Scientist: The target is a tetratricopeptide repeat protein from Steroidobacter: MPEPVPAPVVREPTLSPASRALVNQAQIQLQSKNYPVAASSIERALRIEPGNPLLWIELGKVRQAEGNYVQAENMGRKAASMSVNAPRANSAAWSLIAESLRARGKNVQAREAELRAQGVR

The starting minibinder is: NSSSSESRRRLLQQIIAAMKQILRELEELRARGADEGNDREREDLREAGRDNLRLFQQVMPNVPVDEEERRLVERFERALA

A model of the two together, with the target as the first chain:
């Protein structure tokens, strides 16, 4: 009898309650265009959960809002590398990468990133 | 104009909601007791709280704050002291 091949474990990340509070604060600061303060709040959450791709995506969104598209892409790629078993988080990471690439005029690369966000690879 | 005042009122409500969230987390950390991880997390939440309070202070002169909100802010300030 062949042994069954184990299925990959799909584990979508969630935020701890403390990280949720810090991200909520960051989102308010982001709405007020306080980009350094927003980023600091997410970096505090990253000290709590350094391996959570949702936090790298949130930090990338702050960088994108302030026009730092290279940093936003890099944070999206960090999140993508951490979310290979988390399809929803991975899609969000590739969407951030794609938006950042489009803002930089890298349209061929942005299209490829959009396809990865949609799961077409 | 009234659109701008409504936007500031909504921002105030969001700031107040964030204060409630941070205060809840600080109280939960206190209940867990002291250790190095909790102390670090507590200080991170307190720093975010100070940033939140600074934003509140910028907004409040232009938006009415009701008595329940005022009492929450006083409690929040005490927790950050």
């Amino acid at each position: 009898m062949p042994e069954p091949v184990p299925a990959p474990v799909v584990r979508e990340p969630t935020l701890s309650p403390a990280s949720r509070a810090l991200v909520n604060q960051a989102q308010i600061q982001l709405q007020s265009k306080n980009y350094p303060v927003a980023a600091s709040s997410i970096e505090r959450a990253l000290r709590i959960e350094p391996g959570n791709p949702l936090l790298w995506i949130e930090l990338g969104k702050v960088r994108q809002a302030e026009g730092n598209y290279v940093q936003a892409e890099n944070m999206g790629r960090k999140a993508a590398s951490m979310s290979v078993n988390a399809p929803r988080a991975n899609s969000a990471a590739w969407s951030l990468i794609a938006e950042s690439l489009r803002a930089r005029g890298k349209n061929v690369q942005a299209r490829e990133a959009e396809l990865r966000a949609q799961g077409v690879r | 104009n009234s659109s701008s005042s409504e936007s500031r009122r909504r921002l105030l409500q969001q700031i107040i909601a964030a204060m409630k969230q941070i205060l809840r987390e600080l109280e939960e950390l206190r209940a867990r007791g002291a250790d190095e991880g909790n102390d670090r997390e507590r200080e991170d939440l307190r720093e975010a709280g100070r940033d939140n309070l600074r934003l509140f202070q910028q907004v409040m002169p232009n938006v009415p704050v009701d008595e329940e909100e005022r009492r929450l802010v006083e409690r929040f300030e005490r927790a950050l002291a």

Colleague: All structures and binding outcomes here are computed, not measured.

Scientist: Does the binder hold the target more tightly with methionine in place of Leu11 and lysine in place of Glu41?

Colleague: No, predicted binding is far weaker, with no reliable pose. Leu11 only grazes target Ile28, Gln31 and Ser32, while Glu41 rests against target Ala18 and Ile48. Lysine may be repelled by nearby target Arg44 and Arg47, though neither edit is isolated.

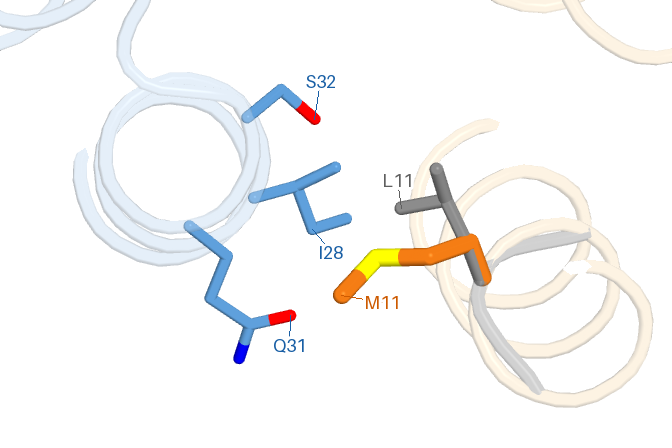
Methionine in place of Leu11, overlaid on the earlier pose by target Ile28, Gln31 and Ser32, with the old side chain gray, the new orange and target residues blue. The close-ups each come from a single predicted structure, whose polar contacts are dashed; some don't hold up in repeat predictions, and the text doesn't count them.

Scientist: Would you expect methionine in place of Ala48 and serine in place of Leu55 to help?

Colleague: No, they should hinder engagement severely, and no convincing complex emerges. Ala48 brushes target Leu22, Gln25, Ser41 and Arg44, where methionine may not fit. Serine could also forfeit Leu55's contact with target Ser32.

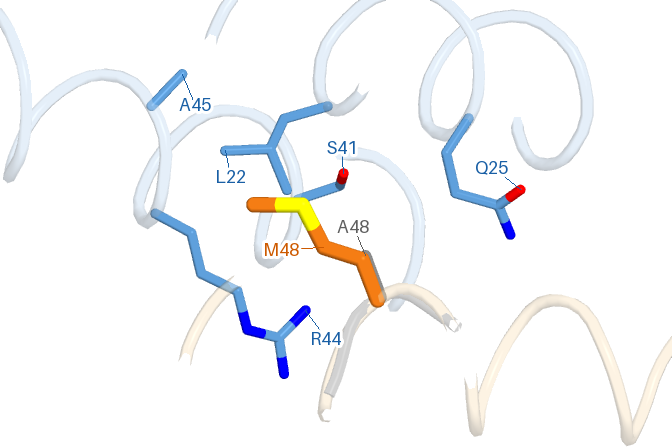
Methionine in place of Ala48, overlaid on the earlier pose by target Leu22, Gln25 and Arg44.

Scientist: Do arginine in place of Glu25 and asparagine in place of Ala48 strengthen or weaken binding?

Colleague: They are predicted to weaken it greatly, leaving the pose uncertain. Glu25 lies against target Pro17 and Ala18. Arginine there might repel target Arg20, or asparagine might crowd position 48.

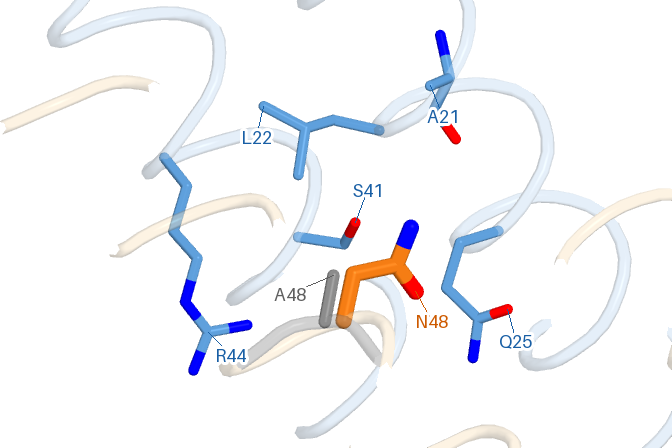
Asparagine in place of Ala48, overlaid on the earlier pose by target Leu22, Gln25 and Ser41.

Scientist: What is the impact of serine in place of Ile22 and leucine in place of Asn52?

Colleague: Negligible, the predictions suggest. Serine turns a faint contact with target Gln25 into a hydrogen bond, perhaps merely replacing one to water. Leucine meets that glutamine as asparagine does. The starting sequence remains the working design.

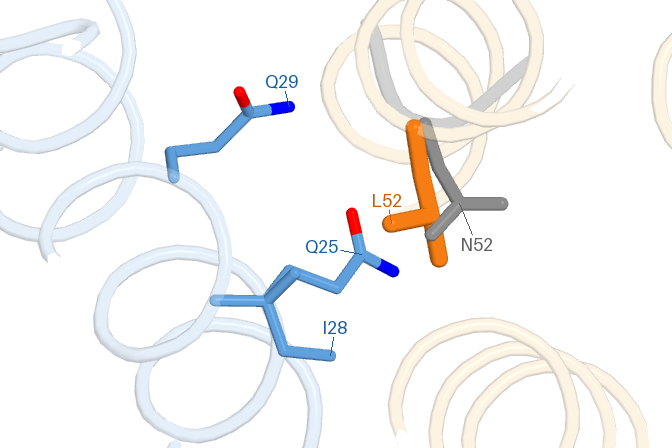
Leucine in place of Asn52, beside target Gln25, Ile28 and Gln29.

Scientist: Characterise the effect of glutamine in place of Glu25 and arginine in place of Glu41.

Colleague: Very unfavourable: predicted binding suffers, and no dependable pose shows what replaces the glutamates' contacts with target Pro17, Ala18 and Ile48. Positive charge at binder position 41 is again a suspect.

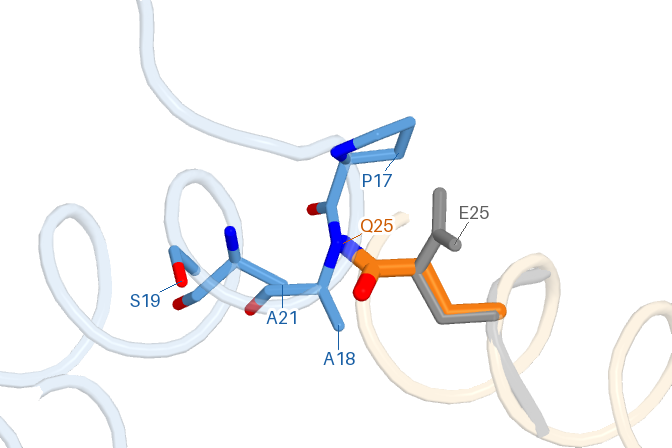
Glutamine in place of Glu25, overlaid on the earlier pose by target Pro17 and Ala18.

Scientist: Is binding tighter with asparagine in place of Ala18 and arginine in place of Met19?

Colleague: Yes, it is predicted to be tighter, and both edits enter the working design. Where alanine scarcely reaches, Asn18 hydrogen-bonds to target Asn24, Gln25 and the Ala21 backbone, and leans on Ile28. Position 19 makes no lasting contact either way, so asparagine probably matters more, although packing also changes elsewhere.

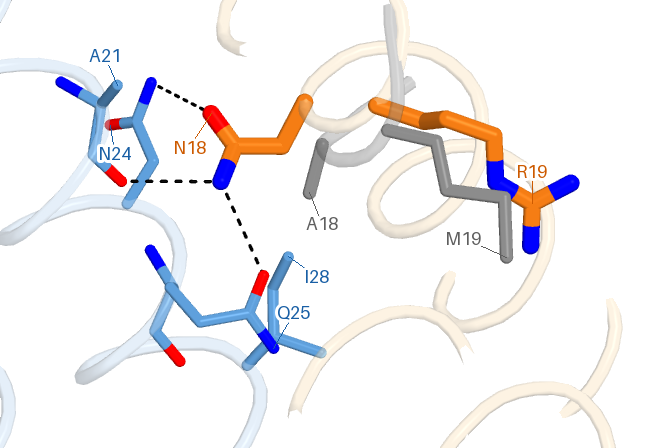
Asparagine in place of Ala18 and arginine in place of Met19, with target Ala21, Asn24, Gln25 and Ile28.

Scientist: Should tyrosine in place of Ile22 and phenylalanine in place of Leu45 help?

Colleague: No, modelled engagement seems unaffected. Tyrosine only skims target Ala21, while position 45 trades target Ala18 for Pro17 and Ala21. The binder shifts, gaining a salt bridge to target Arg20 but losing some Asn18 hydrogen bonds, which may cancel out.

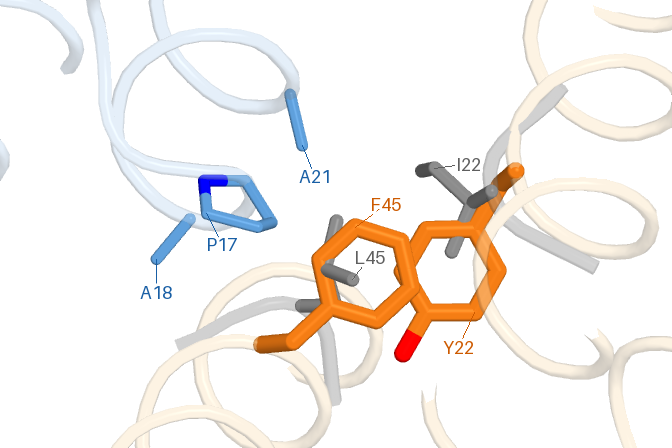
Phenylalanine in place of Leu45 and tyrosine in place of Ile22 by target Pro17, Ala18 and Ala21, with the old binder overlaid on the new pose.

Scientist: Which way do leucine in place of Gln14 and proline in place of Asn18 move binding?

Colleague: They are predicted to weaken it sharply, with no trustworthy pose. Neither side chain can replace the hydrogen bonds of Asn18, or that of Gln14 to target Gln31, and proline probably distorts the first helix.

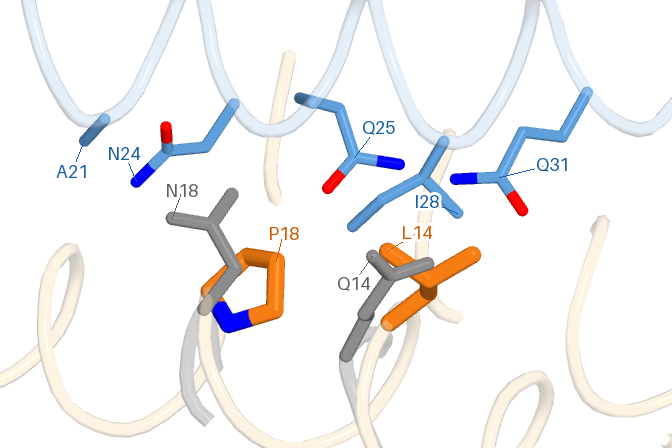
Proline in place of Asn18 and leucine in place of Gln14, overlaid on the earlier pose by target Asn24, Gln25 and Gln31.

Scientist: How would you describe the impact of threonine in place of Ile22 and histidine in place of Ala48?

Colleague: Strongly negative in the predictions, which cannot place the binder reliably. Ile22 hardly touches the target, but Ala48 now sits against target Gln25, so a bulky ring there plausibly collides.

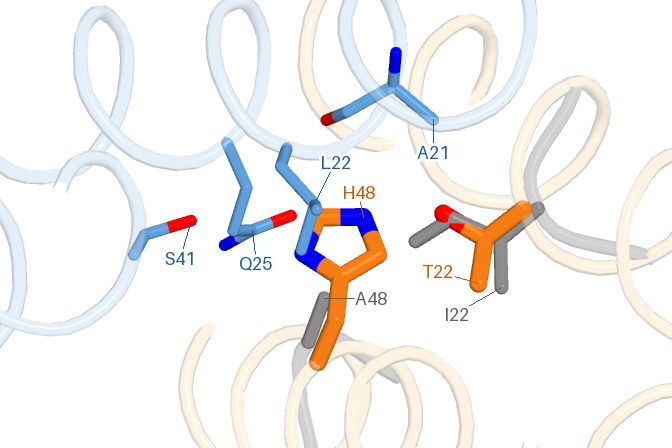
Histidine in place of Ala48 and threonine in place of Ile22, overlaid on the earlier pose by target Ala21, Leu22 and Gln25.

Scientist: Characterise asparagine in place of Leu11 with arginine in place of Glu47.

Colleague: Unfavourable: computed binding suffers badly. The pose shifts, and position 11 leaves target Gln31 for Ile28 and a hydrogen bond to Ser32. Arg47 on the binder loses glutamate's contact with target Arg44, possibly through charge repulsion.

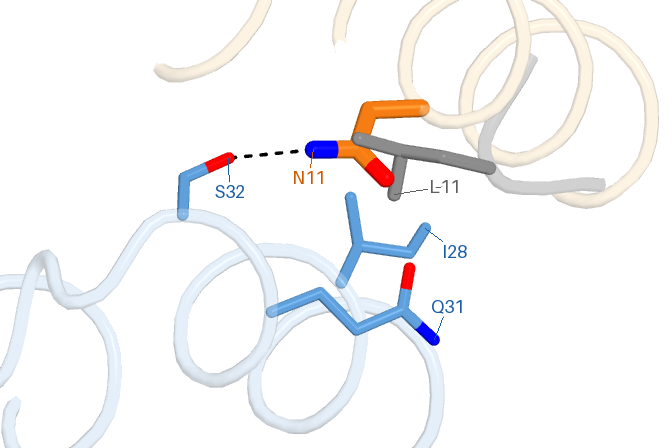
Asparagine in place of Leu11, beside target Ile28, Gln31 and Ser32.

Scientist: Do aspartate in place of Glu41 and leucine in place of Asp51 tighten binding?

Colleague: No, predicted binding is much weaker. Leucine touches target Gln25 and Val37 but loses Asp51's salt bridge to target Arg44 and its backbone hydrogen bond to target Gln29. The shorter Asp41 no longer reaches target Ile48. Either edit could be responsible.

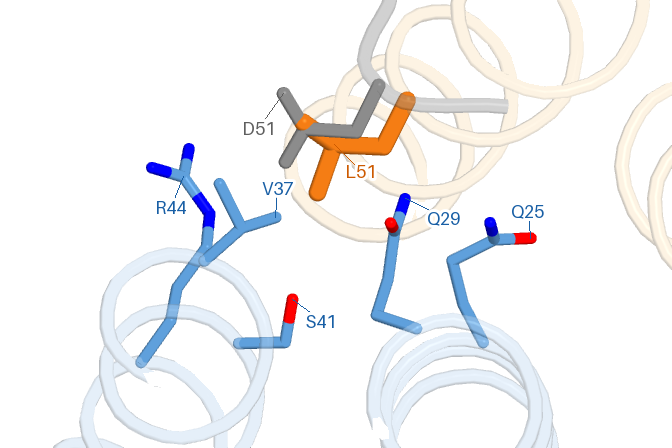
Leucine in place of Asp51, beside target Gln25, Gln29, Val37 and Arg44.

Scientist: Would you expect threonine in place of Glu25 and leucine in place of Asp44 to help?

Colleague: Yes, they are expected to help, and both join the working design. Leu44 gives up a salt bridge to target Arg47 but nestles against target Arg44, Arg47 and Ile48. Arginine's long carbon stem can support such hydrophobic packing. Thr25 keeps contact with target Pro17 and adds Ala18, so credit may be shared.

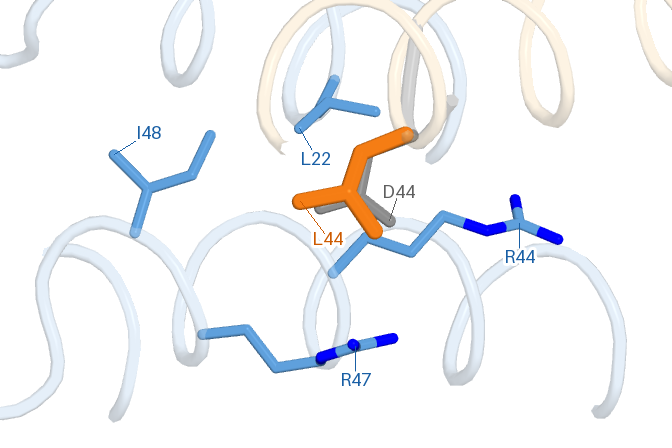
Leucine in place of Asp44, beside target Leu22, Arg44, Arg47 and Ile48.

Scientist: Do glycine in place of Ala48 and alanine in place of Leu72 strengthen or weaken binding?

Colleague: They are predicted to strengthen it, and both are carried forward. The contacts don't readily explain why: Gly48 loses alanine's backbone hydrogen bond to target Gln25, and position 72, in the third helix, has no steady target contact. Glu41 does regain target Ala18, so perhaps glycine lets the helices settle closer.

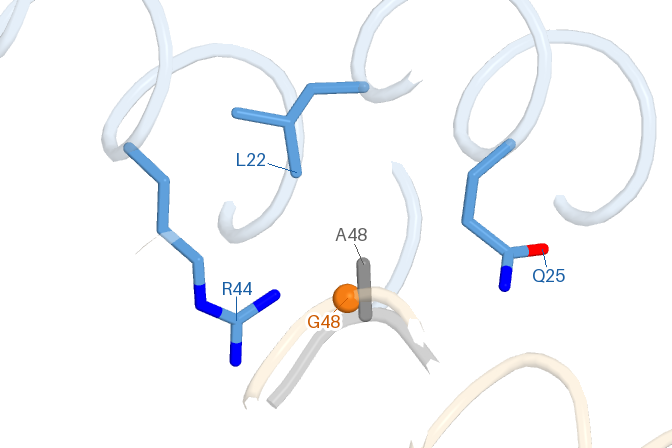
Glycine in place of Ala48, beside target Leu22, Gln25 and Arg44.

Scientist: What impact do leucine in place of Gln14 and isoleucine in place of Leu44 have?

Colleague: Negligible, by prediction. Isoleucine keeps leucine's partners, and Leu14 still meets target Ile28 without the hydrogen bond to Gln31. That tolerance points to proline as the likelier culprit in the earlier Leu14 design.

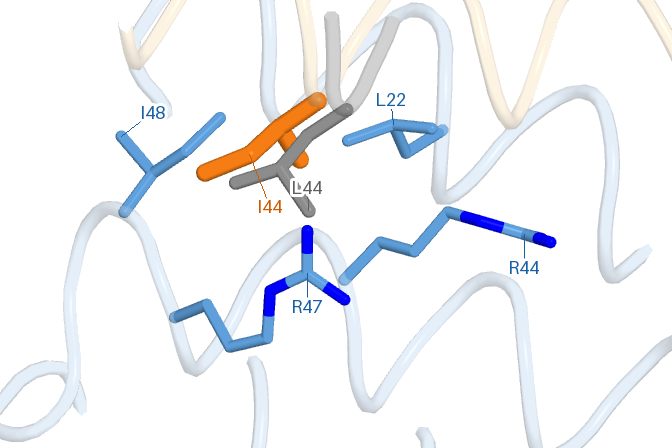
Isoleucine in place of Leu44, beside target Arg44, Arg47 and Ile48.

Scientist: Characterise aspartate in place of Leu44 with glutamine in place of Asn52.

Colleague: Unfavourable: predicted binding suffers. Aspartate restores the salt bridge to target Arg47 but loses packing against it and target Ile48, while Gln52 makes fuller contact with target Gln25. This suggests that hydrophobic packing outweighs charge pairing at binder position 44.

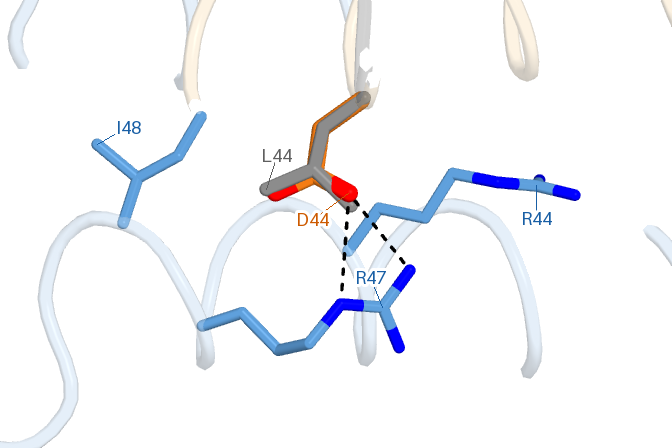
Aspartate in place of Leu44, beside target Arg44, Arg47 and Ile48.

Scientist: Is binding tighter with methionine in place of Gln21 and leucine in place of Glu47?

Colleague: No, modelled binding is essentially unchanged. Methionine exchanges a hydrogen bond to target Asn24 for contact with target Arg20. Leucine stays against target Arg44 without glutamate's salt bridge, so those polar links look replaceable.

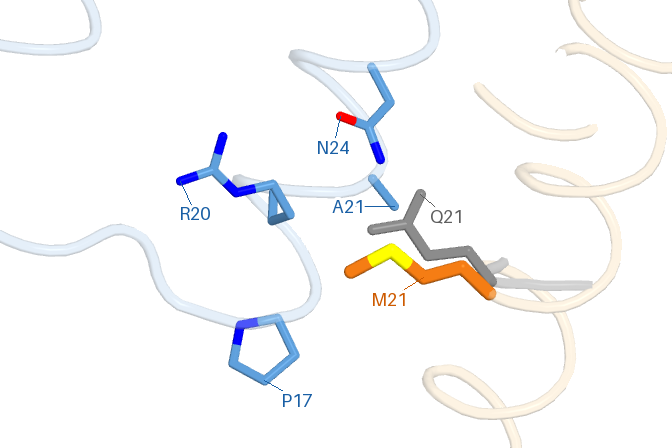
Methionine in place of Gln21, beside target Arg20, Ala21 and Asn24.

Scientist: Should serine in place of Glu41 and glutamine in place of Glu47 help?

Colleague: No, predicted engagement seems unaffected. Serine keeps target Ile48 but loses Ala18, and glutamine replaces the salt bridge to target Arg44 with a hydrogen bond. Apparently neither position requires negative charge.

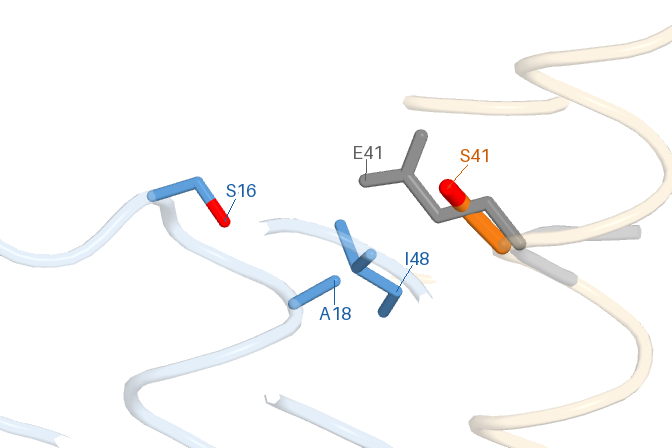
Serine in place of Glu41, beside target Ser16, Ala18 and Ile48.

Scientist: Which design is best overall?

Colleague: The working design with Asn18, Arg19, Thr25, Leu44, Gly48 and Ala72. It has a confidently modelled interface and is predicted to bind far better than the start: NSSSSESRRRLLQQIIANRKQILRTLEELRARGADEGNDRERELLREGGRDNLRLFQQVMPNVPVDEEERRAVERFERALA

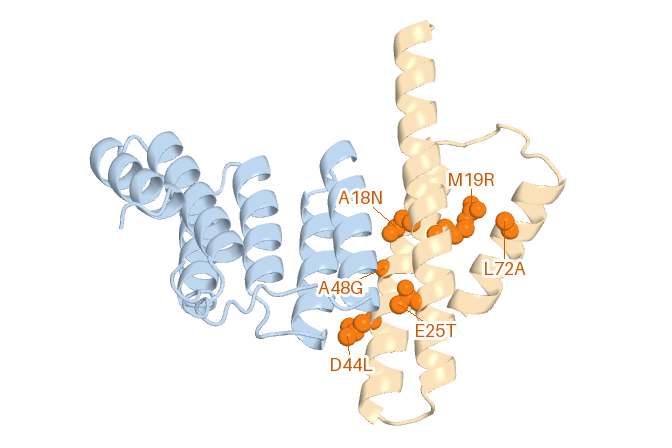
The final complex, with the target pale blue, the binder pale orange and side chains that differ from the start as orange spheres.

Scientist: So what does this target want from a binder?

Colleague: Paired edits make this an inference, but the predictions favor two contacting helices. On the first, polar Gln14, Asn18 and Gln21 hydrogen-bond to target Gln31, the Ala21 backbone and Asn24 respectively, while Thr25 covers target Pro17 and Ala18. Binder positions 14 and 21 also accept hydrophobic side chains.

On the second, they favor leucine or isoleucine at 44 against target Arg44, Arg47 and Ile48, a hydrophobic residue at 45, tiny glycine at 48, and Asp51 paired with target Arg44. Binder positions 41 and 47 can be glutamate or neutral. The predictions disfavor positive charge at those two positions, anything larger than alanine at 48, and proline at 18.